The target is a bacterial NIPSNAP domain-containing protein with the sequence: MYISRLTFHTLPGRTHEVEEKLITLLHWVEKAGGGRARVMRTHFGSLGAPDLIFEQEVEDPGTLETQIKKVTENRDFQQWAKEVSALLEQSSKRELYQITSPQSRVISLGEAA

The starting binder is a nanobody, numbered sequentially along its chain: EVQLVESGGGVVQPGGSLRLSCAASGFTISKFDMAWYRQAAGIERELIASIGDDGSISYVDSVKGRFTISRDNSENTMYLQMNSLRAEDTGLYYCARGIDWYWFSVYWGQGTLVTVSS

Modelled complex:
Amino acid sequence: MYISRLTFHTLPGRTHEVEEKLITLLHWVEKAGGGRARVMRTHFGSLGAPDLIFEQEVEDPGTLETQIKKVTENRDFQQWAKEVSALLEQSSKRELYQITSPQSRVISLGEAA
Amino acid sequence: EVQLVESGGGVVQPGGSLRLSCAASGFTISKFDMAWYRQAAGIERELIASIGDDGSISYVDSVKGRFTISRDNSENTMYLQMNSLRAEDTGLYYCARGIDWYWFSVYWGQGTLVTVSS
Repeated sequence: MYISRLTFHTLPGRTHEVEEKLITLLHWVEKAGGGRARVMRTHFGSLGAPDLIFEQEVEDPGTLETQIKKVTENRDFQQWAKEVSALLEQSSKRELYQITSPQSRVISLGEAA
Repeated sequence: EVQLVESGGGVVQPGGSLRLSCAASGFTISKFDMAWYRQAAGIERELIASIGDDGSISYVDSVKGRFTISRDNSENTMYLQMNSLRAEDTGLYYCARGIDWYWFSVYWGQGTLVTVSS
């Protein structure tokens, strides 16, 4: 199981506009089979934190690549991407995280671990 | 207005070298991911080299070791140094600013023609 995270640094005063455009991306990702996506606004972050995050869970990198291809084949994607890019202070970034499954340790009730 | 202007294309013999330039205006080149594409006749544009805003660099296998992407932030210009040119490198070369998380470029230059012929 993986998390795909897109991060956005918006131009001053333009975060709301980019956030609204990310709702369109949610729709396209859902149509491509990626129904576990979300948009987040950074509430408190360190220096250099993004203003917005688009996140989705994907089963594997191959599934993500297929979904990306379907999204980018939409005719409206090119204009949408151009409009989003115009509102950014710097390039958006994608990182793909593999969720590690730490071995769960169950401590029985009434035992000291 | 975002503008990208390529220059430095020309005719060269196999084994020769060319240096392409991409002058950017309307944005700060070091803040955006930038790329070079090429297009041979009858073929879709091919990404050949990229440089991220963090300075990370990537090449396709067919150009590794022969081509070098770089930028000069003080001149707001990206370069492609092409060495050991081959006939298959012939094509129209574009610089681009894009959204690399979709391998998709949204602003393009006009292209500069590179011809490698004996």

All structures and outcomes below are computed predictions, and none has been tested experimentally.

The K31T/G52L/W101D variant is predicted to lose affinity relative to the starting design. Before substitution, binder K31 in CDR1 forms a salt bridge with target E89, G52 in CDR2 makes no steady contact, and W101 in CDR3 lies against target L6, F8, W80, S92 and R94. The variant cannot be placed reliably on the target, so the loss cannot be traced to one substitution. The starting design remains the current lead.

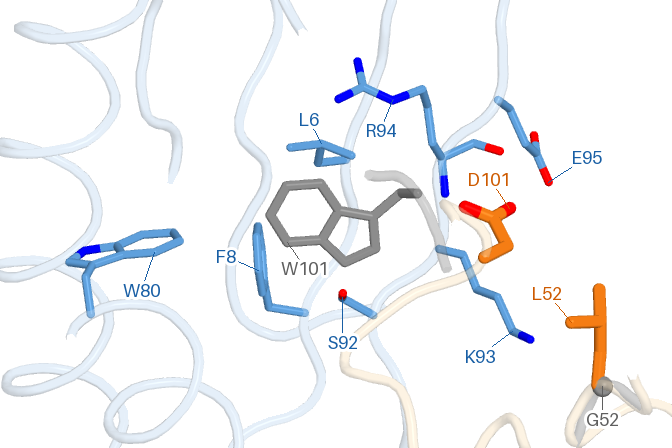
W101D and G52L are laid onto the starting pose with target L6, F8, W80 and R94, showing old side chains in gray, new ones in orange and target residues in blue. The close-ups each come from a single predicted structure, whose polar contacts are dashed; the text counts only contacts that most of the models share.

The binder with K31T/G98L/I99F is a predicted hit comparable to the current lead. Binder T31 trades the salt bridge for a hydrogen bond to the backbone of target E89, and L98 in CDR3 gains a backbone hydrogen bond to target S91. At binder position 99, isoleucine touches only target A81, whereas phenylalanine reaches W80, V84 and S85 and pairs with the S92 backbone. The added contacts bring no net benefit, and the substitutions are not kept.

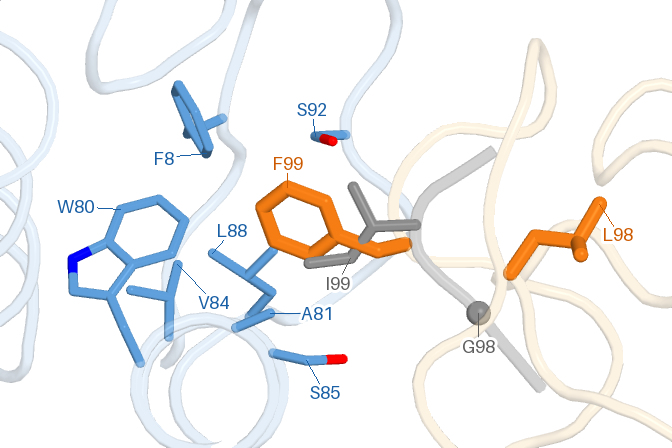
I99F and G98L are shown with target W80, A81, V84, S85 and S92.

Introducing D53S/I99F/S105A into the binder raises its predicted affinity. Binder S53 replaces a salt bridge to target K93 with a hydrogen bond, and binder A105 gains a backbone hydrogen bond to target Q78. The F99 ring rests on target W80 and V84 while its backbone bonds to target S92. A broad aromatic ring plausibly suits this nonpolar helix surface, although its contribution is not isolated. This variant becomes the current lead.

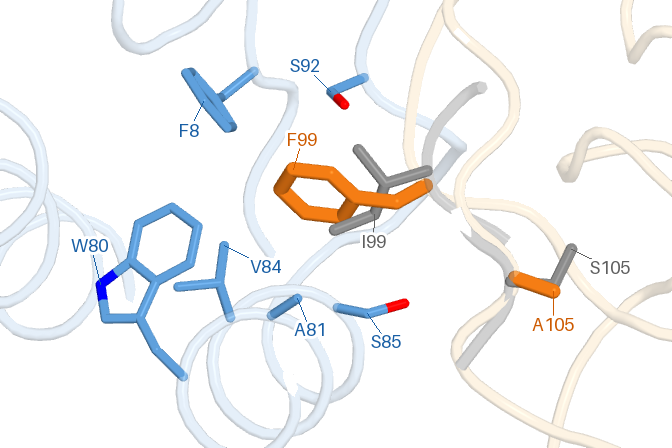
I99F and S105A are shown with target W80, V84 and S92.

The Y102I/V106R variant is expected to lose much of the current lead's affinity. In the lead, binder Y102 contacts target E65 and I68, and binder V106 sits against target A81. The variant has no dependable bound pose. Isoleucine may lack the reach of tyrosine, and a long, positive arginine may fit poorly beside target A81 and K82. Neither substitution is kept.

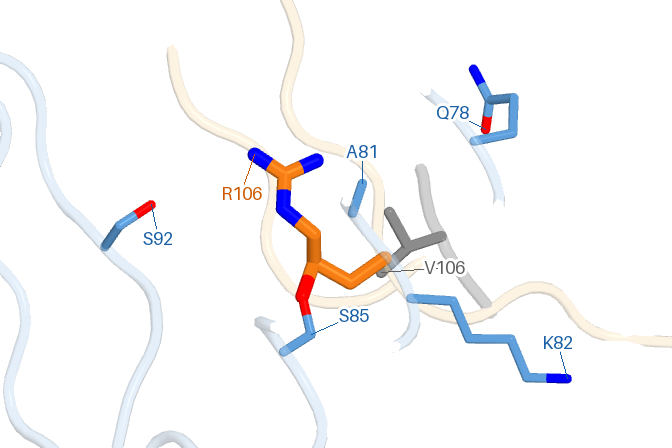
V106R is shown with target Q78, A81 and K82.

The binder with G52L/W101F/F104L is modelled as a hit on a par with the current lead, which stays in place. Binder position 52 still makes no steady contact, and F101 touches target R94 just as W101 does in the lead. Binder L104 retains target F77 but gives up T72, Q78 and A81. The full bulk of the original rings at 101 and 104 therefore appears dispensable.

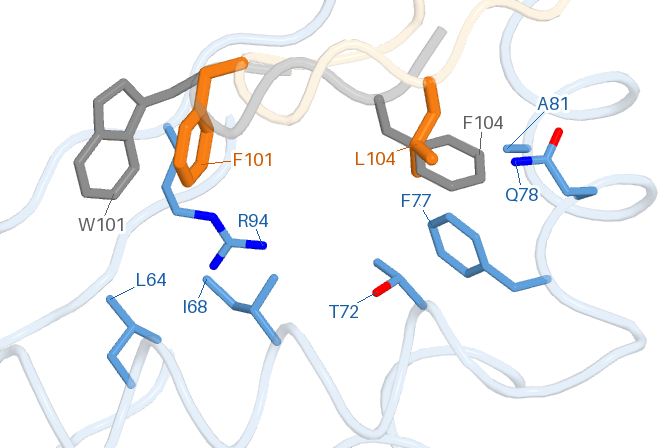
F104L and W101F are shown with target T72, F77, Q78, A81 and R94.

Introducing F99Q/V106R sharply lowers predicted affinity, and the variant is dropped. No reliable pose emerges. Glutamine puts a polar amide where binder F99 covers target W80 and V84, and arginine again replaces the small valine facing target A81. Both variants carrying V106R fare badly, which casts suspicion on it, but each also removes an aromatic contact.

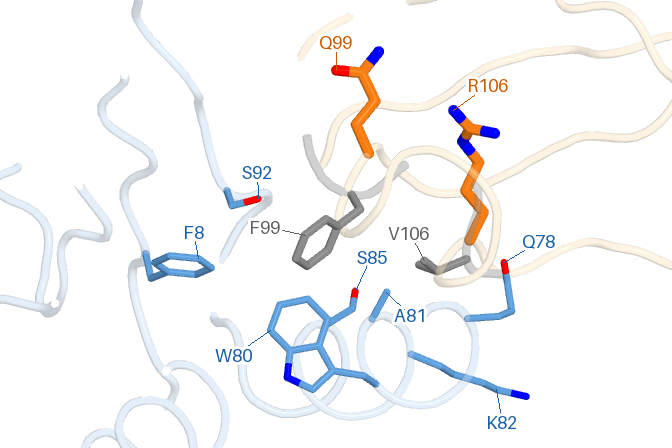
F99Q and V106R are laid onto the current lead's pose with target F8, W80, A81 and K82.

The F32K/G98Q/Y102F variant is predicted to bind far more weakly than the current lead. In the lead, binder F32 lies along the target loop at E89, Q90 and S91, binder G98 grazes that loop at S91, and binder Y102 meets target E65 and I68. A flexible lysine may be a poor replacement for the flat ring at 32, but the variant's placement is too uncertain to assign a cause. The lead is unchanged.

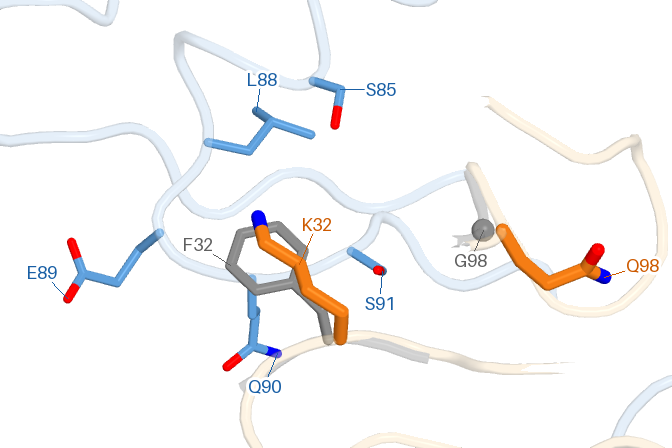
F32K and G98Q are shown with target E89, Q90 and S91.

The binder with I57T/W101D/F104T is a stronger predicted hit and becomes the current lead. Binder position 57 makes no steady contact before or after, and T104 keeps only target F77. Binder D101 lies against target K93 and R94 and hydrogen bonds to the R94 backbone, so its negative charge may complement this basic strand. Neighboring binder residues also adjust: G98 bonds to target S91, D100 meets target S92 and Y102 meets target R94, while F99 and Y107 each lose a hydrogen bond. W101D also belongs to the weaker first variant, so its value may depend on the residues around it.

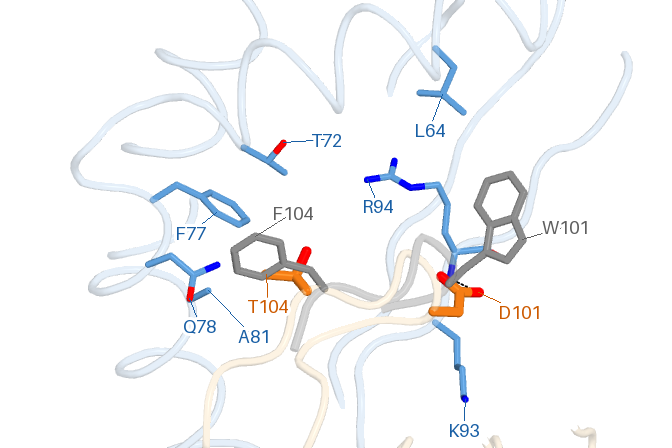
F104T and W101D are shown with target F77, K93 and R94.

Introducing F99I/D101W/T104L lowers the binder's modelled affinity. In the current lead, F99 spans target F8, W80, A81, V84 and S85 and pairs with the S92 backbone, whereas I99 keeps only A81. Binder W101 reaches target I68 but loses target K93 and the bond to the R94 backbone. Position 104 touches target F77 either way. The loss probably arises at 99, 101 or both, and the variant is set aside.

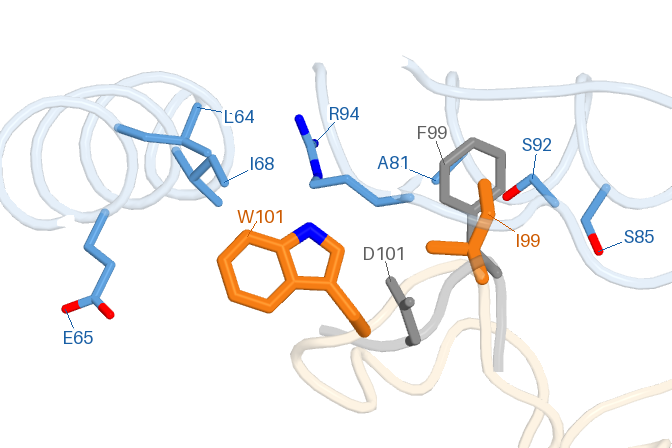
F99I and D101W are shown with target I68, A81, S92 and R94.

The S53P/F99Y/Y107W variant is expected to lose affinity and is not carried forward. Binder Y99 occupies much the same site as phenylalanine, and W107 extends from target K82 to S85 and A86. However, binder P53 has no hydroxyl to bond with target K93, and the salt bridge from binder D33 to that lysine also disappears. Releasing K93 may outweigh the extra packing, although the new tyrosine hydroxyl could carry its own cost.

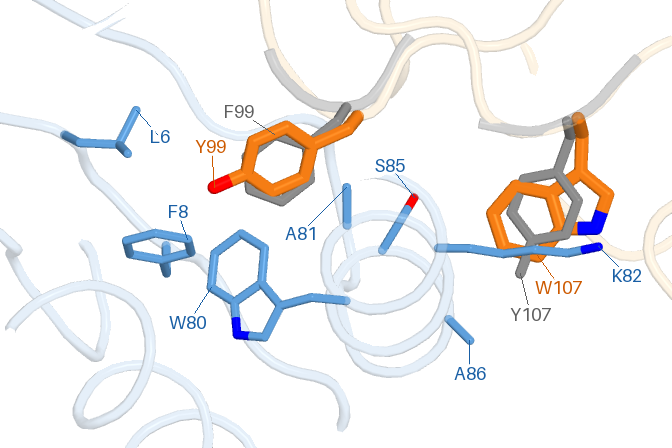
F99Y and Y107W are shown with target F8, W80, K82, S85 and A86.

The binder with F99L/D101H/A105F is a weaker predicted hit than the current lead, which is retained. Binder L99 preserves backbone pairing with target S92 but no longer reaches F8, W80 or V84. Binder H101 leaves target K93 and R94, and binder D33 loses its salt bridge. Like alanine, F105 only brushes target Q78. Thinner nonpolar packing and poorer charge pairing are both plausible causes.

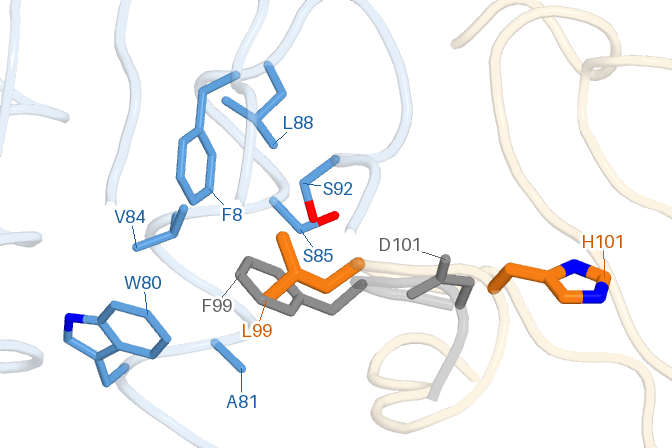
F99L and D101H are shown with target F8, W80, V84 and S92.

Introducing D33N/G98L/A105S lowers computed affinity, and the current lead stands. Binder N33 keeps its contacts with target S91, but the neutral amide cannot form the salt bridge to target K93. Binder L98 preserves the backbone bond to target S91, and S105 adds one to target Q78. Because the salt bridge is the evident loss, the missing charge at 33 is the likeliest explanation.

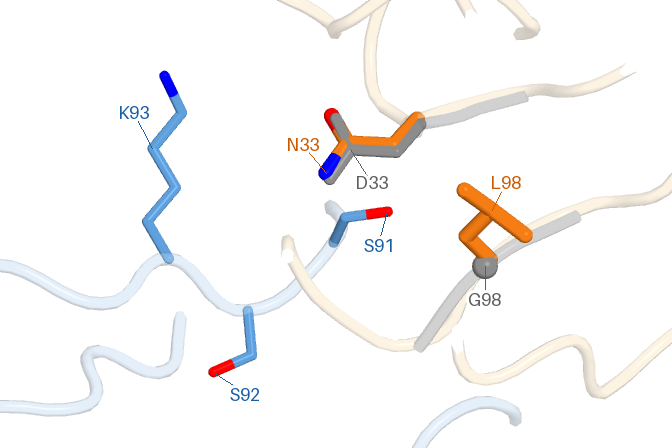
D33N and G98L are shown with target S91, S92 and K93.

The F32I/D33K/G98K variant is predicted to suffer a large loss of affinity and is discarded. In the current lead, all three binder positions contact target S91, and D33 also pairs with target K93. The variant settles into no trustworthy pose. Repulsion between the new lysines and target K93 is a reasonable inference, possibly compounded by removal of the ring at 32.

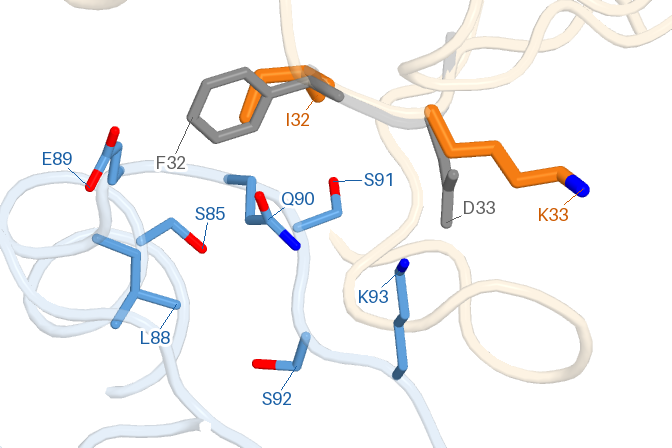
F32I and D33K are shown with target E89, Q90, S91 and K93.

The binder with F32Q/D100T is modelled as a far weaker hit than the current lead. Binder Q32 gains hydrogen bonds to target S91 but loses contact with E89, while binder position 100 shifts from target S92 to L6. The bonds from binder G98 to target S91 and from binder D101 to target R94 also vanish. New polar contacts apparently cannot make up for these losses, though the two substitutions are not separated. Neither is kept.

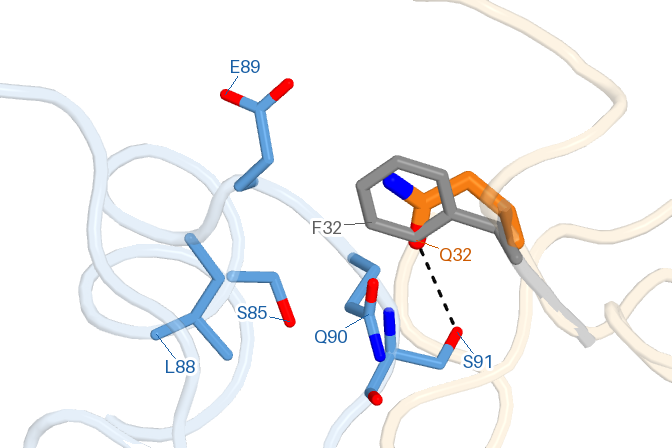
F32Q is shown with target E89, Q90 and S91.

Introducing K31T/G98L raises predicted affinity, making this variant the current lead. Binder T31 exchanges the salt bridge with target E89 for a hydrogen bond to its backbone and keeps its contacts with Q90 and S91. Binder L98 retains the backbone bond to target S91, and F99 adds packing against target S92. These modest changes do not fully explain the gain, although replacing glycine may stiffen CDR3. The same pair gives no net gain alongside I99F in the starting design, which suggests that context matters.

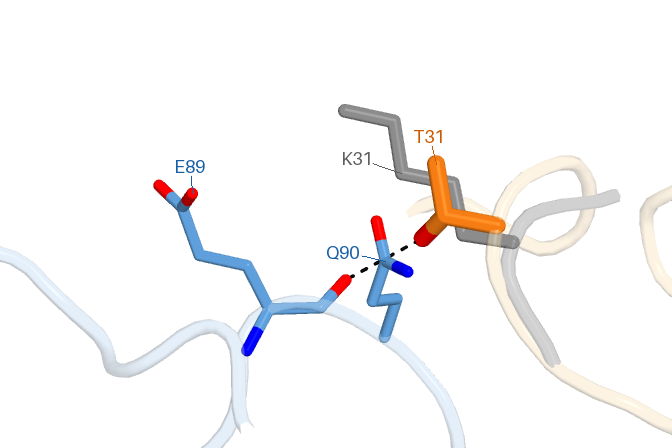
K31T is shown with target E89 and Q90.

The D33I/F99L variant is expected to lose affinity, leaving the current lead in place. Binder I33 holds on to target S91 but forfeits the salt bridge to K93, and binder S53 loses its bond to the same lysine. Binder L99 again falls short of target F8, W80 and V84, and it also loses L88. Backbone bonds survive at both positions, which points to the side chains as the source of the difference.

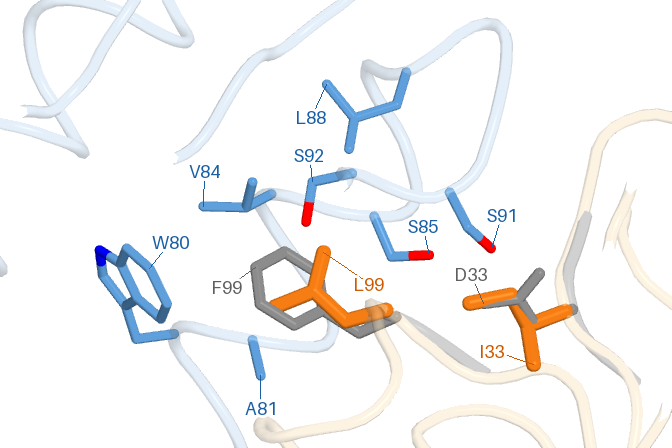
F99L and D33I are shown with target W80, V84, L88, S91 and S92.

The binder with T31S/D33Y/Y107R is a much weaker predicted hit and is not adopted. Binder S31 loses the bond to the target E89 backbone. Binder Y33 lies against target K93 without pairing its charge, and the bond from binder S53 to that lysine is lost. Binder R107 brings a positive charge close to target K82. Lost attraction and added repulsion probably act together.

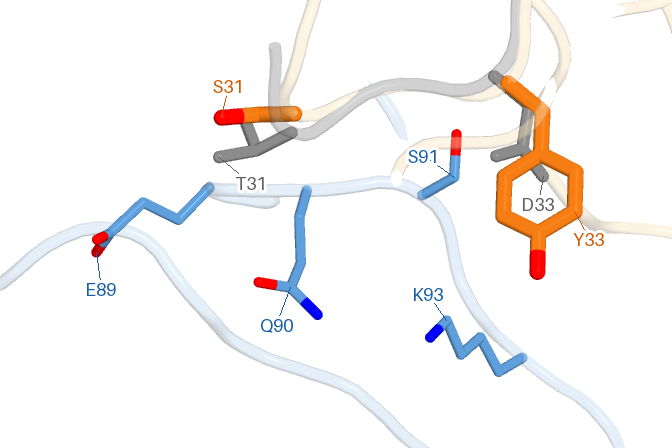
T31S and D33Y are shown with target E89, Q90, S91 and K93.

The best design overall carries K31T/D53S/I57T/G98L/I99F/W101D/F104T/S105A, has a confidently modelled interface, and is predicted to bind far better than the starting design. Its sequence is: EVQLVESGGGVVQPGGSLRLSCAASGFTISTFDMAWYRQAAGIERELIASIGSDGSTSYVDSVKGRFTISRDNSENTMYLQMNSLRAEDTGLYYCARLFDDYWTAVYWGQGTLVTVSS

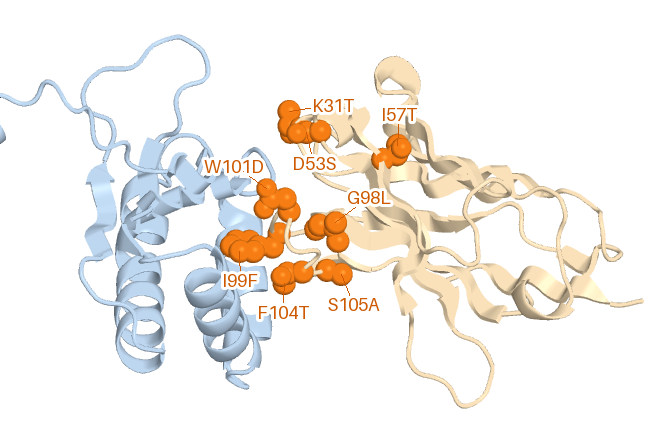
The final complex shows the target in pale blue, the binder in pale orange, and side chains that differ from the start as orange spheres.

The predictions favor a binder that follows target E89 to R94 with hydrogen bonds involving the backbone, made from binder positions 31, 33, 98, 99 and 101, and supports them with two aromatic rings. Binder F32 covers the target loop at E89 to S91, and binder F99 fills the largely nonpolar site around target F8, W80, A81 and V84. The basic target strand at K93 and R94 is best matched by aspartates at binder 33 and 101, with a hydrogen-bonding serine at 53. Threonine at 31 and leucine at 98 are favored as a pair in this setting. Along the target helices, binder R97 bonds to S85, while binder Y102, T104, V106 and Y107 cover target I68, F77, A81 and K82, and a small side chain suffices at 104.

The predictions disfavor variants that remove the ring at binder 32, neutralize or reverse the charge at 33, or put an aliphatic or more polar side chain at 99. They also disfavor arginine at 106 or 107, near target K82. Because every variant combines substitutions, these preferences are inferred, and they are best supported where the pattern recurs, at binder F32, D33 and F99.